# Designing a minibinder against zinc resistance-associated protein

Target, zinc resistance-associated protein: MKMTFARKALLSAAVSAALLPVAMTATASPDRPEGPRHEGGEMRAELFDRAGIDAETREALKQAAMEHRQEVKELNDDFREQRMEILGEDGVAALERARHELREERINALVDKWELSDDERDAFNAARESFKEGAEALKAQDFENPEARHDAWRELMSSTRDQLAEILDERQLRELKHTMMPGHGDHPRGGPGEHRAHGHDKHHAPEA

Starting binder: DLEDYAEDIVEKVLYKGADEEVIDDYIDALFDAANDTDDEDEQYYYDFFIQALDDYKADGDFDDDFIEYLFFLL

A model of the two together, with the target as the first chain:
């Protein structure tokens, strides 16, 4: 038993050493993942150009933004710890259960709105349960490599999408997507776009 | 758009399993995206994914309800 564990640990070290060519390549350092492709940065640069903001000022703004992000992250981490101390494990679990139950109630209300047949409702519920069970199995599985993990998840997602497409049309799928996004239906302004009638905060608020 | 930004994070973290340093880099990138937009709905969406990645760091998993939502991103 213990020798088998030690052999696994040694193989992991050997595999890490064999994989070090990615990190040890003379022409490459381990690259940080690039962030998501985002056009907001291009728009910000255009605004700076039009405003005549020079490179030194742009760097100072970038450093201030990075510091702000770090402070926000620290505040969020501190609050999460305080929330655990106030509620305890049982209280956090109870809130998570309540949040899940409310989400399920919203999904059920949407399904009721669609007036699915009994067979369609059964198929919908079966597709959701199959996805949940598949995802749970994949989370518990040890994969040989990242590509095997990737392929397994893609297959689960594709299979579930095919099942739902036999039951729901595109409008229903969009409504389901919106309903499944945690907190999105609870947006204080009633969801995307509704605050625009309030005078579109941007013409009364300072721009970044 | 917002879903395109989330797709790459989901694919690399959920599908391939990223270590904490990689996840921290994604969180930083999402903060950059949130700071670069004036659209409060986009900011809310980026904050939502930042929270999910923080939870992944703490628990080693995404929440089941979040995973079900991710299905609609891919």

All structures and binding effects described here are computed predictions, not measurements.

## Round 1

Q: Is E3Q+L14I worth synthesizing for tighter predicted binding?

A: No, it is predicted to bind worse. Both changes sit in the binder's first helix. Neutral Q3 loses E3's salt bridge to target K177, while I14 keeps L14's backbone hydrogen bond to target R149 and its packing against W153. Either the lost charge or the altered branching could be responsible.

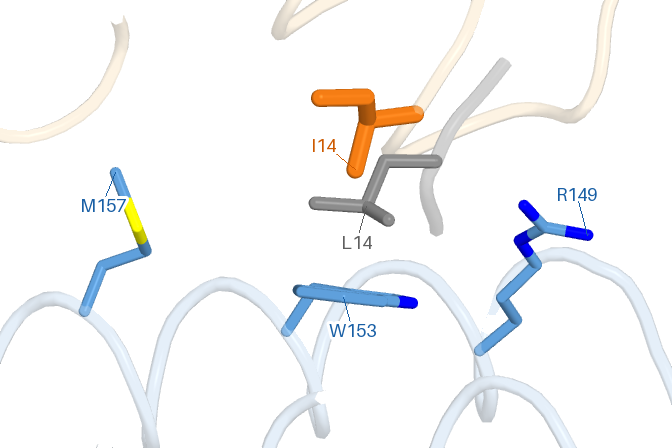
L14I beside target R149, W153 and M157, with the old side chain gray, the new one orange and target residues blue. Only one of the repeated predictions is pictured each time, with dashes for its possible hydrogen bonds; the text counts only contacts that most of the models share.

## Round 2

Q: What is the impact of E3G on computed binding strength?

A: Predicted strength is essentially unaffected. Glycine also gives up the salt bridge to target K177, so that pairing seems dispensable. This casts suspicion on L14I in round 1, without isolating it. The parent sequence stays.

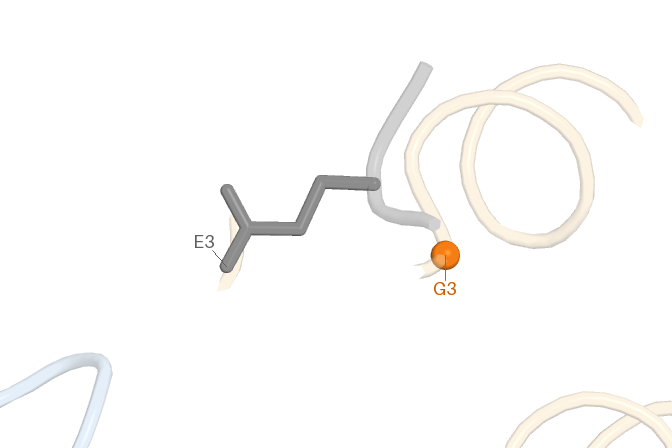
E3G, with the old binder laid onto the new pose and no target residue close enough to draw.

## Round 3

Q: Is predicted binding better after D25Q, or not?

A: Not better; the prediction is about unchanged. In the second helix, D25 rests against target R32 and P33, whereas the longer, neutral glutamine finds no lasting partner. Those contacts apparently contribute little.

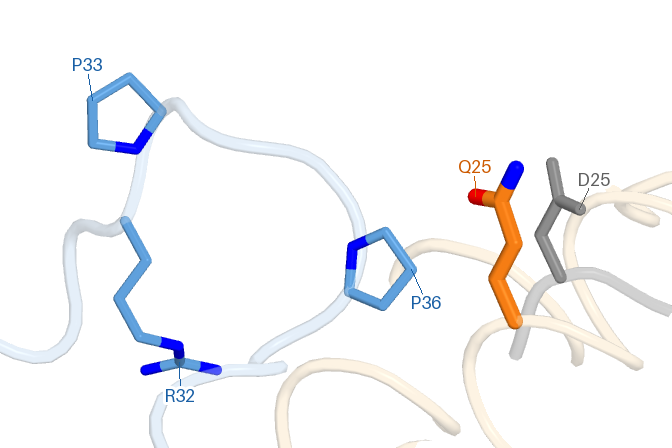
D25Q near target R32, P33 and P36.

## Round 4

Q: Is D25S expected to be worse at binding than the parent sequence?

A: No, they are predicted to be comparable. Small, polar serine likewise lets go of target R32 and P33, suggesting that position 25 does not need its charge. Neither replacement is kept.

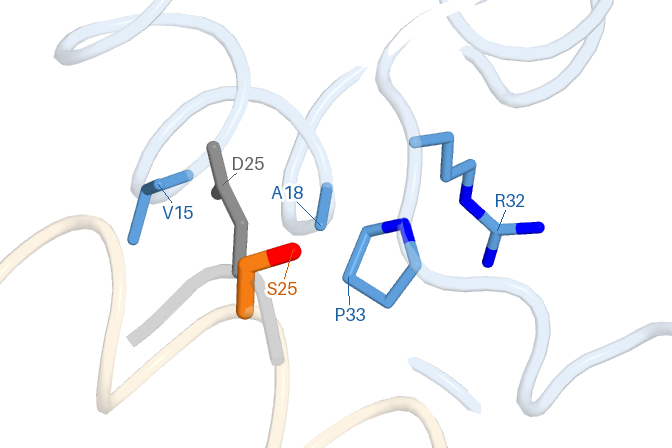
D25S with target V15, A18, R32 and P33.

## Round 5

Q: Briefly: Y44L+F71Y and binding?

A: The pair impairs predicted binding. In the third helix, Y44 hydrogen-bonds to the backbone of target G183 and lies against H187; leucine can make no such bond and touches H184 instead. In the fourth helix, Y71 keeps F71's contacts with target F131, M157, T160, R161 and L164, adding hydrogen bonds to the T160 and R161 backbone. Losing the ring at 44 or placing a hydroxyl in a largely nonpolar site could each be costly.

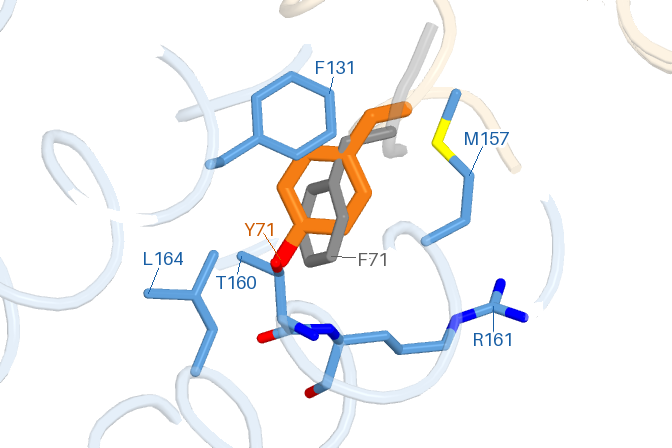
F71Y among target F131, M157, T160, R161 and L164.

## Round 6

Q: What does L14A+D38V do to the predicted strength of the complex?

A: It weakens the modelled complex. Short A14 loses both the packing against target W153 and the backbone bond to R149. In a binder loop, V38 trades D38's salt bridge with target R44 for a glancing contact with L47. That bridge also vanishes harmlessly in rounds 3 and 4, making L14A the likelier cause.

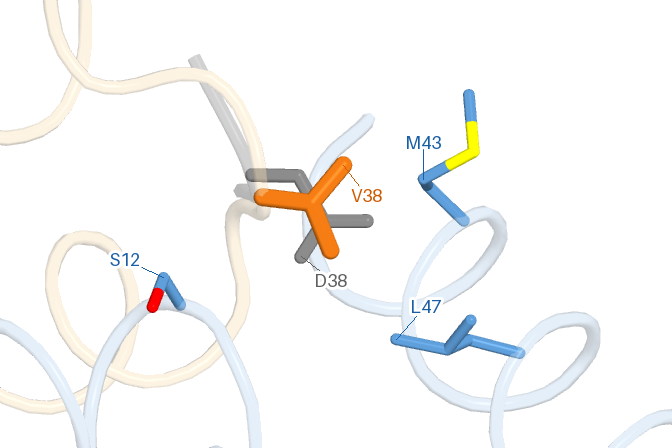
D38V with target S12, M43 and L47, the old binder laid onto the new pose.

## Round 7

Q: Is Y46W+I67F worth making if the goal is tighter predicted binding?

A: No, it is expected to bind worse. Y46, in the third helix, only grazes target H38, and W46 has no stable partner. In the fourth helix, I67 sits against target F131 and W153; F67 keeps W153 but exchanges F131 for H150. The binder adopts a different pose, perhaps because one or both larger rings fit poorly.

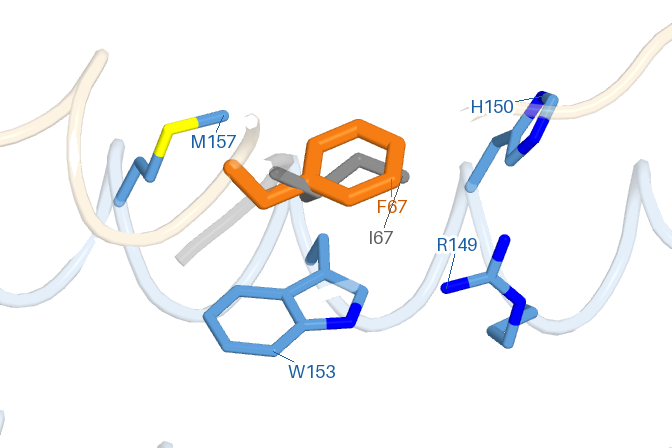
I67F with target R149, H150, W153 and M157, the old binder laid onto the new pose.

## Round 8

Q: How does Y26I affect modelled binding strength?

A: Predicted strength increases. In the second helix, Y26 leans on target P33, while isoleucine makes no persistent target contact, so the gain may be indirect. As the pose shifts, binder D8 forms a salt bridge with target R37, and binder D28 replaces D32 as the partner of target R69. Y26I joins the parent sequence.

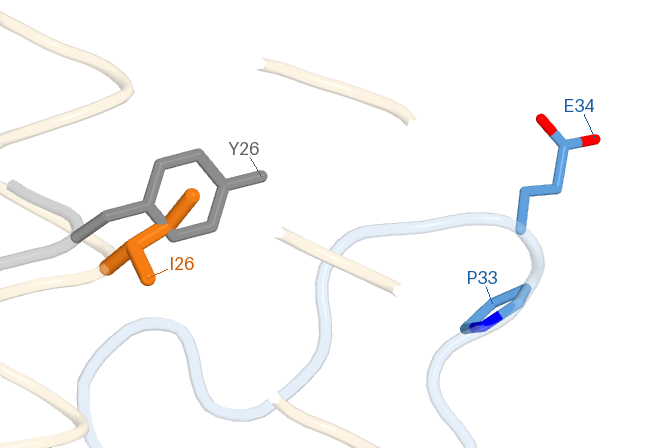
Y26I near target P33 and E34.

## Round 9

Q: Does F31T make computed binding better, or not?

A: It does not; predicted binding is worse. F31, in the second helix, covers target H68, R69 and V72, whereas threonine only brushes R69. This stretch of target helix seems to favor a broad nonpolar face over a small polar group.

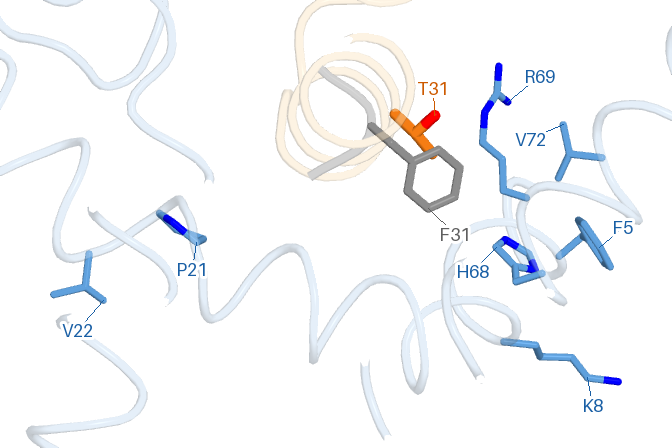
F31T with target residues including H68, R69 and V72.

## Round 10

Q: Is L30V expected to bind worse than the parent sequence?

A: No, the predictions are similar. Neither leucine nor valine at this second-helix position holds a target contact, which may explain why the smaller side chain is tolerated. It is not kept.

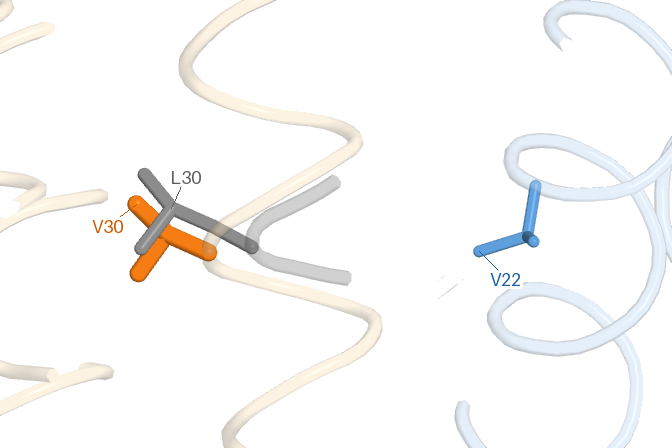
L30V near target V22.

## Round 11

Q: In brief: Y44W and binding?

A: No real effect is predicted. In the current parent sequence, Y44 lies against target P182 and G183. Tryptophan keeps P182 and swaps G183 for H184, so this target loop appears to accept a larger ring without rewarding it.

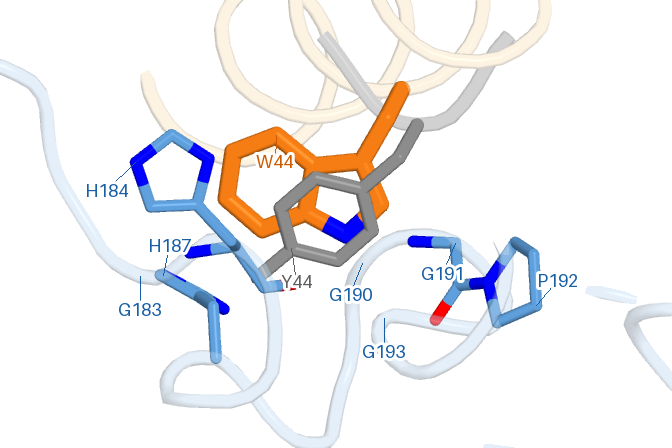
Y44W with target residues including G183, H184 and H187.

## Round 12

Q: What does Y44F do to the modelled complex's strength?

A: Nothing notable, by prediction. Phenylalanine also keeps target P182, and touches H187 in place of G183. The hydroxyl seems unnecessary here, and all three aromatics serve about equally. Y44 stays.

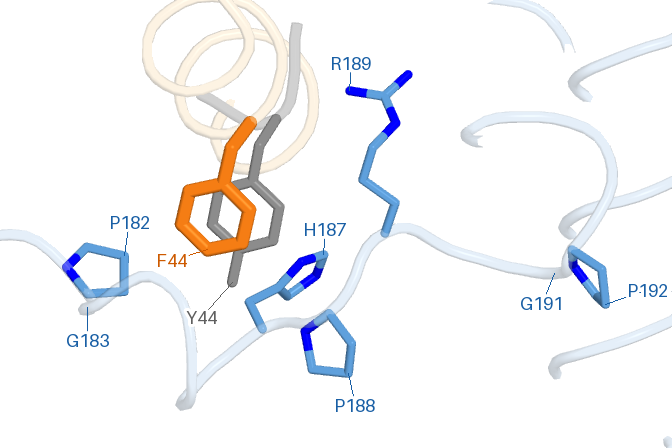
Y44F with target residues including P182, G183 and H187.

## Round 13

Q: Is K16R worth synthesizing for a tighter predicted complex?

A: Yes, the prediction says it likely is. In the loop after the first helix, K16 rests on target H150. Arginine preserves that contact and adds a salt bridge to target E147, plausibly through its longer reach. Elsewhere, binder V13 gains a backbone hydrogen bond to target R149, and binder E68 pairs with target K132. K16R is carried forward.

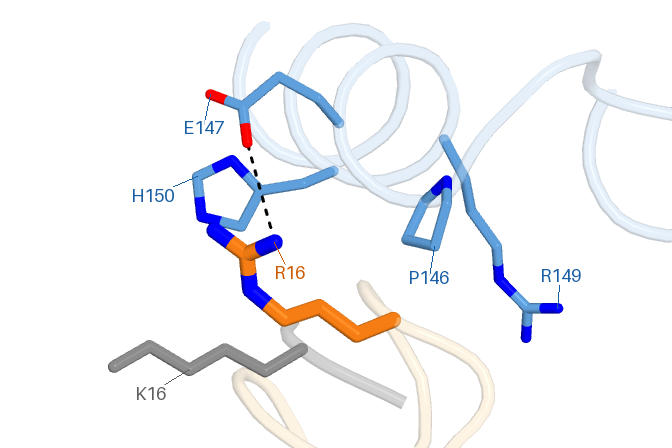
K16R beside target P146, E147, R149 and H150.

## Round 14

Q: What impact does F62H have on computed binding strength?

A: Predicted strength decreases. Both residues, in the loop before the fourth helix, make a backbone hydrogen bond to target K139, so the direct contact does not explain it. The more polar ring may support the binder's shape less well: binder V13 loses its bond to target R149, and binder R16 leaves target H150.

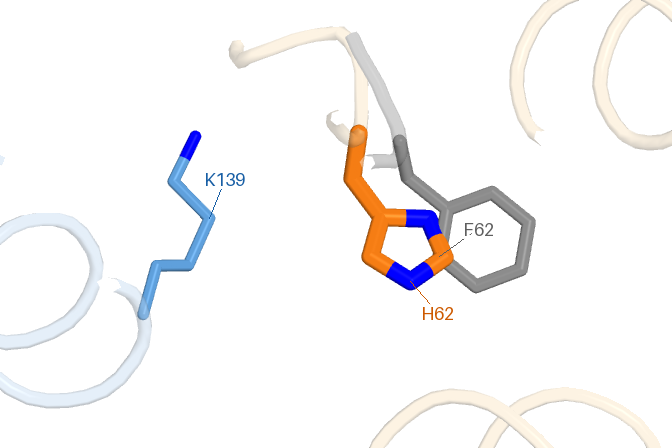
F62H beside target K139.

## Round 15

Q: Is modelled binding better with R16T, or not?

A: Not better; it is predicted to be about the same. Threonine loses the salt bridge to target E147 and only skims R149 and H150. That bridge alone is therefore an unlikely explanation for arginine's advantage over lysine. R16 stays.

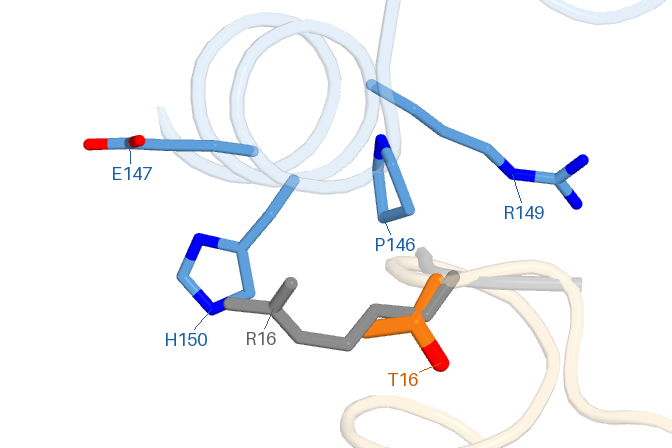
R16T beside target P146, E147, R149 and H150.

## Round 16

Q: Is Q43A predicted to be a worse binder than the parent sequence?

A: No, they are comparable in the model. This third-helix position has no lasting target contact as glutamine or alanine, so trimming it probably removes little. Q43 stays.

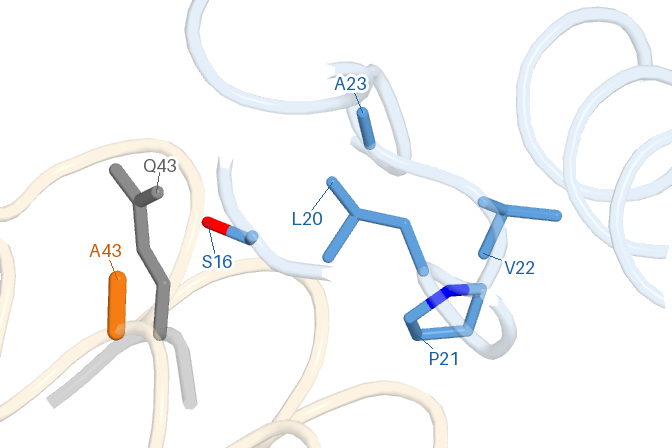
Q43A with target S16, L20, P21, V22 and A23.

## Round 17

Q: Briefly: D54Y+D64V and binding?

A: The pair improves predicted binding. In the third helix, D54 hardly reaches target K73, whereas Y54 lies against R80, and an aromatic face suits arginine's flat, charged end. In the fourth helix, V64 gives up D64's salt bridge with target K139 and nestles against K132 and E136, probably along their nonpolar stems. Binder Y44 also gains a hydrogen bond to target R99. Both changes are kept, and neither can be credited alone.

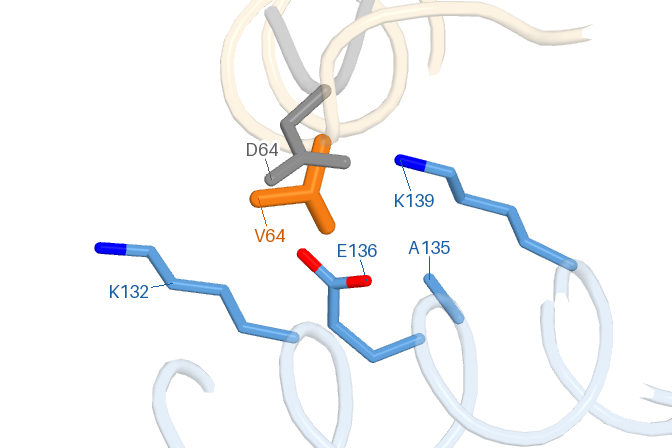
D64V among target K132, A135, E136 and K139.

## The resulting design

The best design carries K16R+Y26I+D54Y+D64V. It is predicted to bind far better than the starting binder, with a confidently modelled interface.

Final binder: DLEDYAEDIVEKVLYRGADEEVIDDIIDALFDAANDTDDEDEQYYYDFFIQALYDYKADGDFDVDFIEYLFFLL

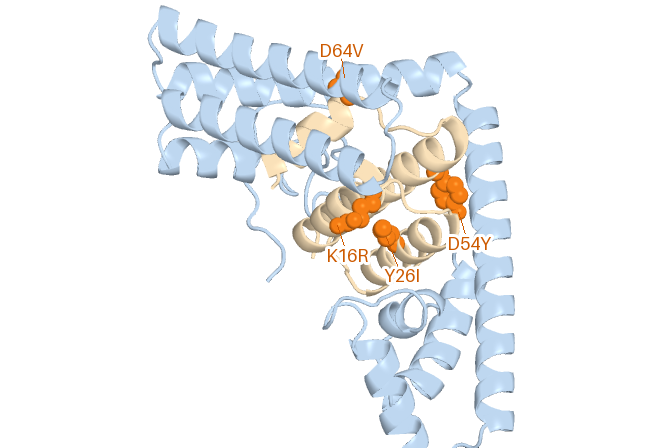
The whole final complex, with the target pale blue, the binder pale orange and side chains that differ from the start as orange spheres.

## What this target wants from a binder

The predictions favor nonpolar side chains against the target's helices. Binder I67 and F71 share target F131, F72 reaches target I107, L176 and M180, and binder L14 and Y15 meet target W153. Designs altering L14, I67 or F71 all fare worse, though each carries a second change. Single changes argue more directly for keeping phenylalanine at binder positions 31 and 62 and avoiding the smaller, polar replacements tried there.

Around that core, the predictions favor isoleucine over tyrosine at binder position 26, arginine over lysine at 16 (with threonine comparable to arginine), and tyrosine at 54 together with valine at 64. Position 44 accepts any of the three aromatics, while 25, 30 and 43 tolerate the replacements tried.

Binder D28, D55 and E68 pair with target R69, R80 and R128 respectively, but several other salt bridges disappear at no predicted cost. On balance, the predictions favor preserving close nonpolar packing over keeping every charge pair.